# Mutating a minibinder against an Adineta ADP-ribosyltransferase

The target is an NAD(P)(+)--arginine ADP-ribosyltransferase from Adineta, or possibly one domain of it.

Target sequence: MMRNRFLNSALSELEEVNQSPIYGYQHLPLLTLEESIEKLIPLVPGITDYVSAAKKQCNRSSSLLTNDESAAIYLYSMSISFFSCLNEALRAEKRHALKPWFFYLKLFITALEKLPSIRKTVWRGIPIDISSNFTDGDVHIWWSVNSCSMNPNIIQPFLGERGTLFIIETINGKDIAMFSAFPVEQEIVLMPGTRLRVKSSSFNHIDRLFVIPLEETDPQK

Starting binder, 90 residues: PSFEEKIARMNIMDLLILVILLFAAFQAAKRKGDRERYHKYKRQLEAIVEYGREQGIFDDEDDEDRRVMKQLLQTFARESGNERAERILA

Predicted complex (target, then binder):
Amino acid sequence: MMRNRFLNSALSELEEVNQSPIYGYQHLPLLTLEESIEKLIPLVPGITDYVSAAKKQCNRSSSLLTNDESAAIYLYSMSISFFSCLNEALRAEKRHALKPWFFYLKLFITALEKLPSIRKTVWRGIPIDISSNFTDGDVHIWWSVNSCSMNPNIIQPFLGERGTLFIIETINGKDIAMFSAFPVEQEIVLMPGTRLRVKSSSFNHIDRLFVIPLEETDPQK
Amino acid sequence: PSFEEKIARMNIMDLLILVILLFAAFQAAKRKGDRERYHKYKRQLEAIVEYGREQGIFDDEDDEDRRVMKQLLQTFARESGNERAERILA
Repeated sequence: MMRNRFLNSALSELEEVNQSPIYGYQHLPLLTLEESIEKLIPLVPGITDYVSAAKKQCNRSSSLLTNDESAAIYLYSMSISFFSCLNEALRAEKRHALKPWFFYLKLFITALEKLPSIRKTVWRGIPIDISSNFTDGDVHIWWSVNSCSMNPNIIQPFLGERGTLFIIETINGKDIAMFSAFPVEQEIVLMPGTRLRVKSSSFNHIDRLFVIPLEETDPQK
Repeated sequence: PSFEEKIARMNIMDLLILVILLFAAFQAAKRKGDRERYHKYKRQLEAIVEYGREQGIFDDEDDEDRRVMKQLLQTFARESGNERAERILA
């Protein structure tokens, strides 16, 4: 099955979830990527080979990130089941599902926090109509890691006949293109816990294709 | 209002959104063999290409939205085999 980070369902973010899924890892030490995934070996088939590939292929020339941090982002971006397993754990009702991921999360989130926050329009699309879940003015909190692109060419193929196009104005988007396995995707990651306000109700432009304009909000406001 | 009148009233962001949706619908019609919708959406995308040429939209590559829209329309021109659109967007 083709795994694609841009297809993670936004509908899953509306389901009942742990209100503070990321607590508990923040005090942990930064480990090597290899050490950070030890508890994931029984959960993610082939992960040691994926980590080896990520360490060999990641961007080691940037002064922004350590080699392990760069490899953690590379691993997330690989076209394998890793990111979907991570995001499933981040959305899980039971806290226990996230615990094996804590060392990886410490490494990965630390890496993302070192990247500049960007304010850009980013695009995300899914091939199902979820427009009824988004009411003007509502705030949604997306608890998993959400992949968006600055390039709608990347997103357009995922809309299908009855898709939903998200247009998102970011505040704390993280541009991972330099560290991704697929730099041409111009990927912007939304951090777990990103708050998104519906700017206006969805609308149908063509057939059953809907647009949902969102803007990231600052929890201090 | 006609399709041409509608697009003439749009700002660049709204036009880009329309191109994204039209190209998605065009490709879906092609996969289904829906000949009527295929030709409808093809003509609408071609009209946008001509409008962009007339307005000089494709000449300003410093504007991100214009550049991205040009890239989408270039892909459309290749997939539809429209040689005039390819030349306009070159």

The site combines a hydrophobic strand surface (Trp123, Leu165, Ile167, Val211), a helical stretch (Pro152, Asn153, Gln156, Leu159) and loops carrying Glu161, Phe203, Ile206, Asp207 and Leu209. The binder lays its second helix across it, with further contacts from helices 3 and 4. Throughout, residues numbered up to 90 are the binder's, and higher numbers are the target's.

All structures and binding changes here are computed, not measured in the lab. Each round starts from the best design so far.

1. F23L replaces a helix 2 phenylalanine that rests against the target's Gln156. Predicted binding is much stronger, and the mutation is kept. Leu23 still meets Gln156, while Ile17 and Leu21 gain contact with Phe203. The smaller side chain may let the helix settle better while preserving the packing.

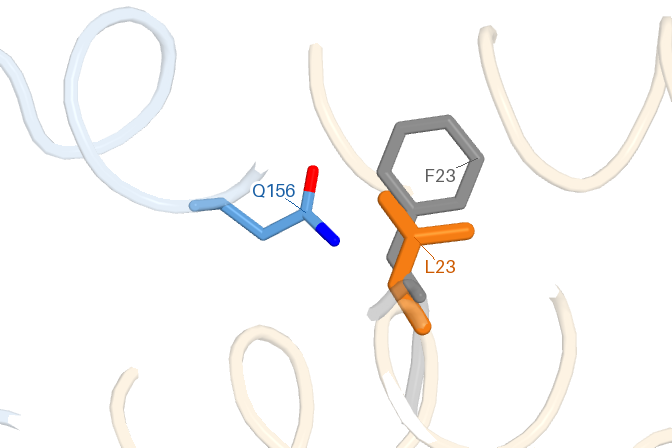
F23L beside target Gln156, with the old side chain gray, the new one orange and target residues blue. These views use one predicted model apiece and draw its polar contacts as dashes; some don't hold up in repeat predictions, and the text doesn't count them.

2. Q27Y changes a helix 2 glutamine that hydrogen-bonds to Gln156. The variant is predicted to lower affinity sharply and is dropped. Tyr27 only grazes Gln156, and helix 4 loses hydrogen bonds to Asn153. The rigid ring probably cannot place a polar group where glutamine does.

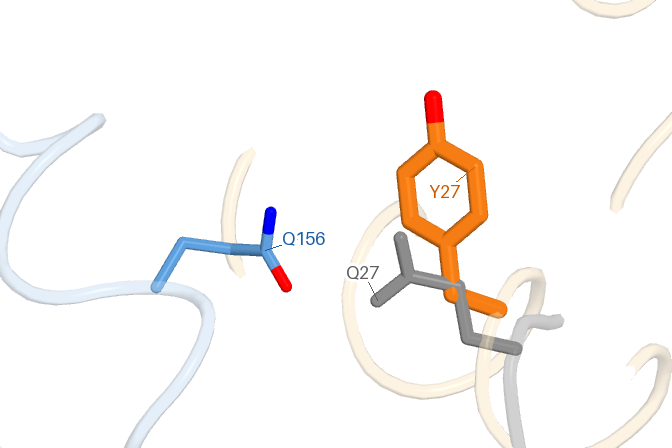
Q27Y next to target Gln156.

3. A24S and A25L alter two helix 2 alanines, the first lying against Leu159 and the second just reaching Leu209. Their computed effect on binding is positive, and both carry forward. Ser24 makes only light contacts, while Leu25 nestles against Glu161, Ile206 and Leu209. Better filling of this space may outweigh Arg37's lost salt bridge to Asp207, though the round cannot separate the two mutations.

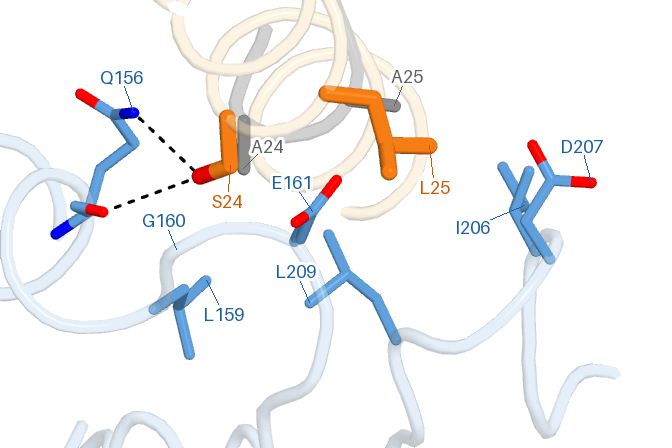
A24S and A25L among target Gln156, Leu159, Glu161, Ile206 and Leu209.

4. Two changes are made: V68F, where helix 4 meets Pro152, and N82D, in a loop without steady target contact. The predicted outcome is a steep decline, and neither is kept. The binder can no longer be placed reliably. Crowding by the ring near Pro152 is plausible, but the added charge could also matter.

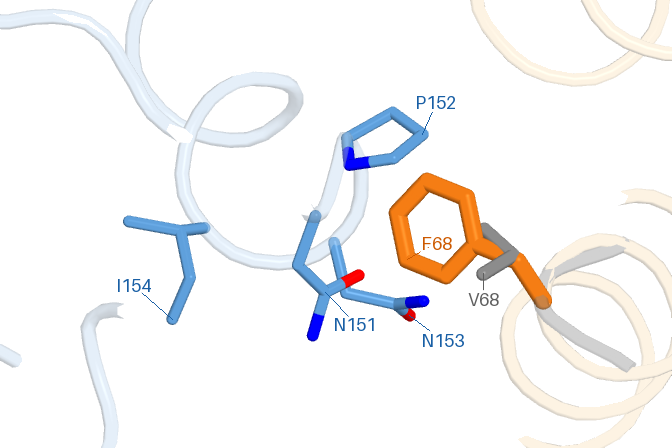
V68F overlaid on the earlier pose, near target Asn151, Pro152 and Asn153.

5. L23S and S24Q replace the leucine against Gln156 and the serine that brushes Gln156, Leu159, Gly160 and Leu209. With both in place, the binder is expected to bind far more loosely, so they are set aside. Ser23 hydrogen-bonds to Gln156 and Gln24 to the Gly160 backbone, but Gln27 and Gln71 lose their bonds to the target. The new polar contacts seem to come at the expense of better ones.

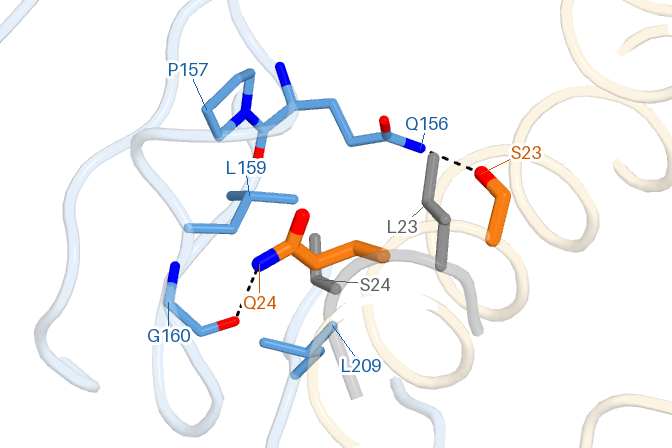
L23S and S24Q with target Gln156, Gly160 and Leu209.

6. D14H and L16K change two helix 2 residues: Asp14 skims Phe203, and Leu16 lies against Trp123. This binder is predicted to bind far less avidly than the best design so far and is discarded. No dependable pose emerges. A charge on the hydrophobic face of Trp123 is a likely cost, although the histidine may contribute.

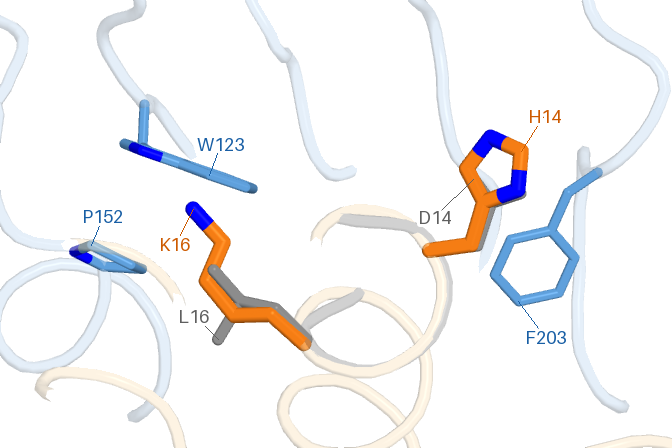
D14H and L16K overlaid on the earlier pose, with target Trp123, Pro152 and Phe203.

7. V68H and Q71E alter helix 4, where Val68 touches Pro152 and Gln71 hydrogen-bonds to Asn153. Modelled binding is much weaker, and the pair is dropped. Neither new residue holds a steady contact, the binder shifts, and Met13, Leu16 and Ile17 leave Trp123. This suggests that helix 4 helps position the whole interface.

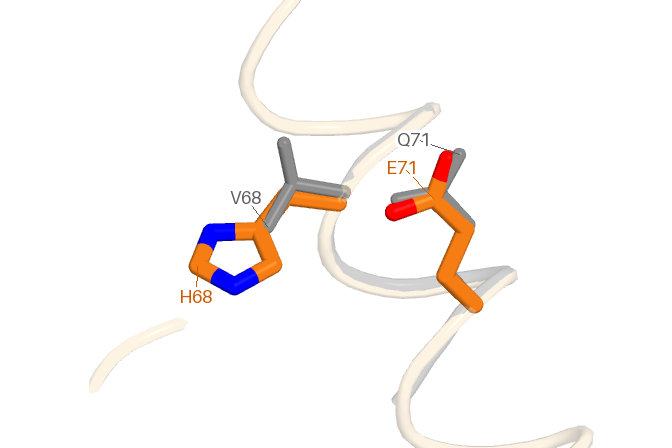
V68H and Q71E, with the old binder overlaid on the new pose and no target residue close enough to draw.

8. L25R replaces the leucine set against Glu161, Ile206 and Leu209. The variant is computed to be strongly affinity-lowering, so leucine stays. Arg25 hydrogen-bonds to the backbones of Glu161 and Arg208 but gives up Ile206. Those bonds probably do not repay the cost of partly burying a charge.

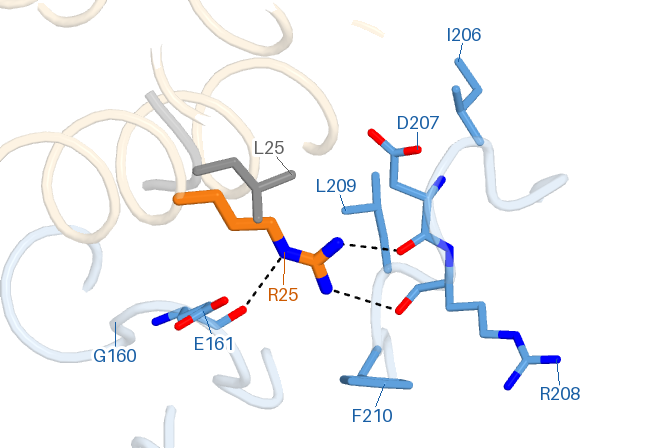
L25R among target Glu161, Ile206, Arg208 and Leu209.

9. I17G removes a helix 2 side chain that contacts Trp123, Ile167, Phe203 and Val211. The predicted effect is strongly negative, and isoleucine is retained. Gly17 hardly reaches this hydrophobic patch. It likely leaves a cavity, and its flexibility may also weaken the helix.

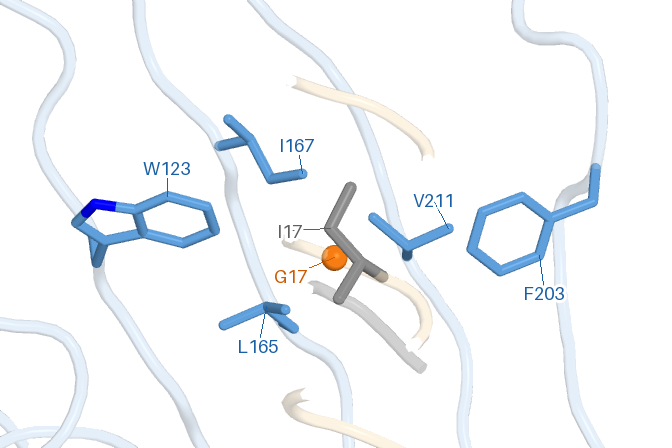
I17G facing target Trp123, Leu165, Ile167, Phe203 and Val211.

10. L72V shortens a helix 4 residue that leans on Asn153 and Gln156. The computed outcome is a large decline in binding, and the mutation is dropped. Val72 only brushes Asn153, apparently lacking the reach to cover both target residues.

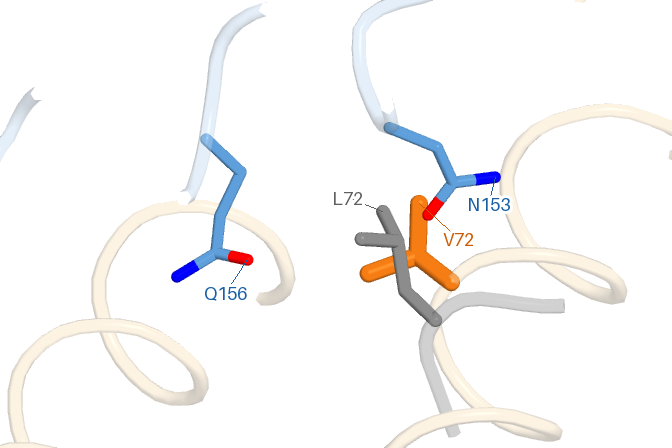
L72V beside target Asn153 and Gln156.

11. D14L and K32M remove two charges from helix 2: the aspartate near Phe203 and the lysine that forms a salt bridge with Glu161. With these mutations, the binder is predicted to hold the target far more loosely, and neither is kept. Its placement is too uncertain for contacts to explain the result, though losing the salt bridge may play a part.

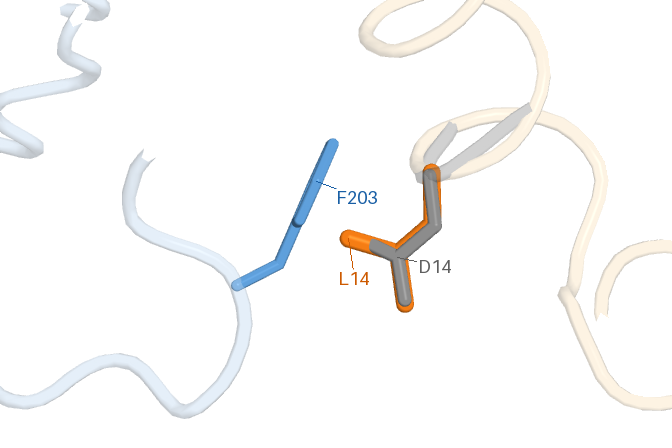
D14L overlaid on the earlier pose, beside target Phe203.

12. V68N puts a small polar side chain in place of the valine on Pro152. This binder is expected to bind more avidly than the best design so far, and it takes over. Asn68 keeps the Pro152 contact, while Leu16 now reaches Pro152 and Leu25 reaches Asp207. A compact amide may suit this asparagine-flanked part of the target, although it forms no evident hydrogen bond there.

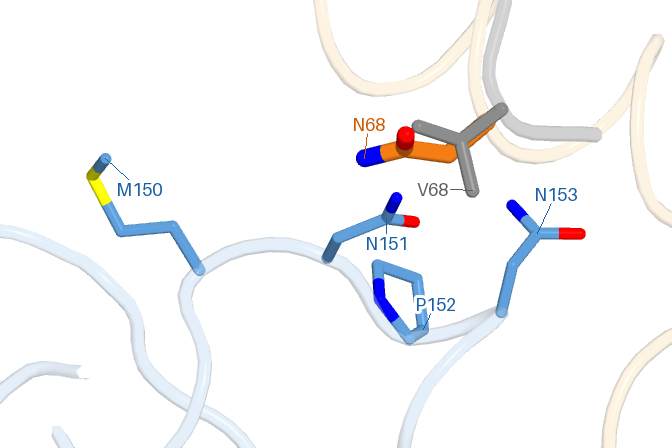
V68N near target Met150, Asn151, Pro152 and Asn153.

13. S24Y and L72T replace a serine that now hydrogen-bonds to the side chain and backbone of Gln156, and the leucine covering Asn153 and Gln156. Predicted binding is weaker, and both are left behind. Tyr24 bonds to the backbones of Gly160 and Glu161, and Thr72 to Asn153, but Ile20 loses Trp123 and Leu165, and Leu21 also loses Leu165. The pair seems to trade central packing for peripheral contacts.

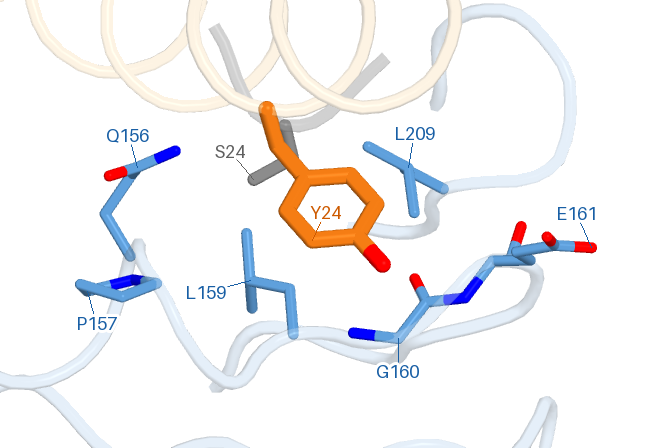
S24Y with target Gln156, Leu159, Gly160, Glu161 and Leu209.

14. S24A restores the starting alanine, removing the hydroxyl from the serine bonded to Gln156. The variant is predicted to lower affinity, so serine stays. Ala24 rests on Leu159 without those hydrogen bonds, and Leu25 loses contact with Glu161. This single change suggests that the hydroxyl makes its own contribution.

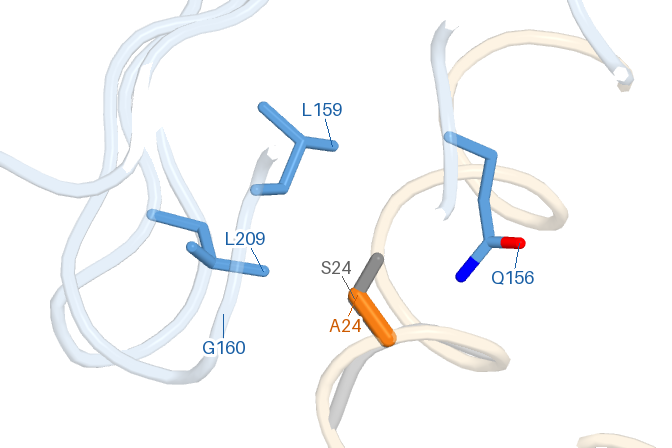
S24A near target Gln156, Leu159, Gly160 and Leu209.

15. N68F swaps the asparagine against Pro152 for an aromatic ring. The modelled effect on binding is severely negative, and asparagine remains. As in round 4, no reliable bound arrangement appears, this time with phenylalanine as the only change. The position probably has too little room for a ring.

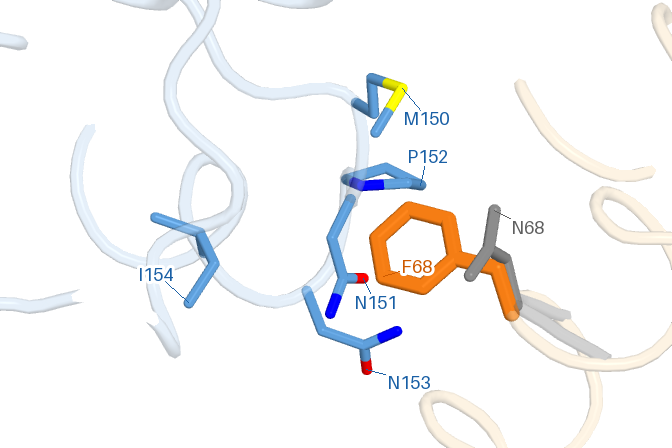
N68F overlaid on the earlier pose, near target Asn151, Pro152 and Asn153.

16. L18K changes a helix 2 leucine that touches Phe203 and Ile206. The predicted outcome is essentially no change, and leucine is retained. Lys18 keeps only Ile206, while Leu21 picks up His205. Lysine's hydrocarbon stem may stand in for leucine while its charge stays in water.

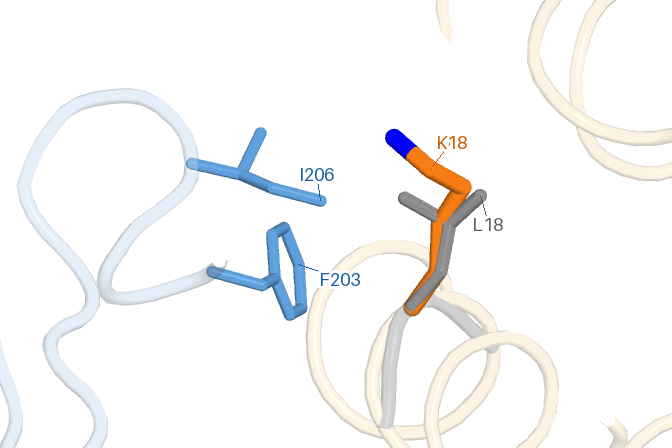
L18K beside target Phe203 and Ile206.

The best design overall comes from round 12. It carries F23L, A24S, A25L and V68N, and its predicted binding is far better than that of the starting binder.

Final sequence: PSFEEKIARMNIMDLLILVILLLSLFQAAKRKGDRERYHKYKRQLEAIVEYGREQGIFDDEDDEDRRNMKQLLQTFARESGNERAERILA

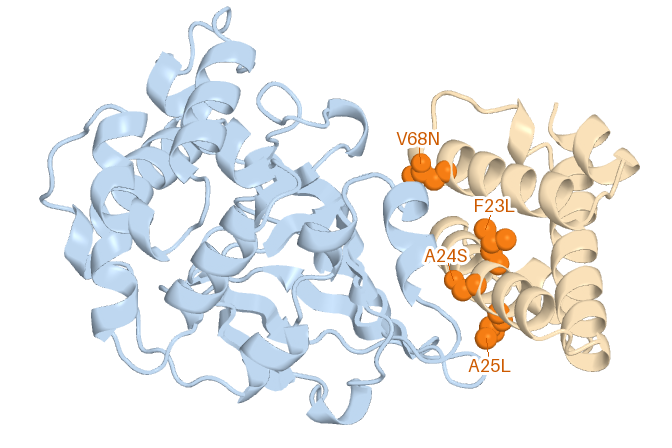
The final complex, with the target pale blue, the binder pale orange and side chains that differ from the start as orange spheres.

What does this target want? The predictions favor a hydrophobic stripe along the binder's helix 2. Met13, Leu16, Ile17 and Ile20 cover the target's Trp123, while Leu21 and Leu25 meet Ile206 and Leu209. Position 17 needs its bulk, and position 25 prefers leucine to arginine, whereas position 18 tolerates lysine.

Around the target's Gln156, the predictions favor leucine at 23, a small hydrogen-bonding serine at 24 and glutamine at 27. Further along, Lys32 pairs with Glu161, though its value is never tested alone. Helix 4 does best with a compact residue at 68, preferably asparagine, with Gln71 bonded to Asn153 and a full-length leucine at 72.

The predictions argue against aromatic rings at 23, 27 and 68, and against trimming positions 17 or 72. They also caution against chasing new hydrogen bonds, since the variants that gain them while giving up hydrophobic packing repeatedly fare worse.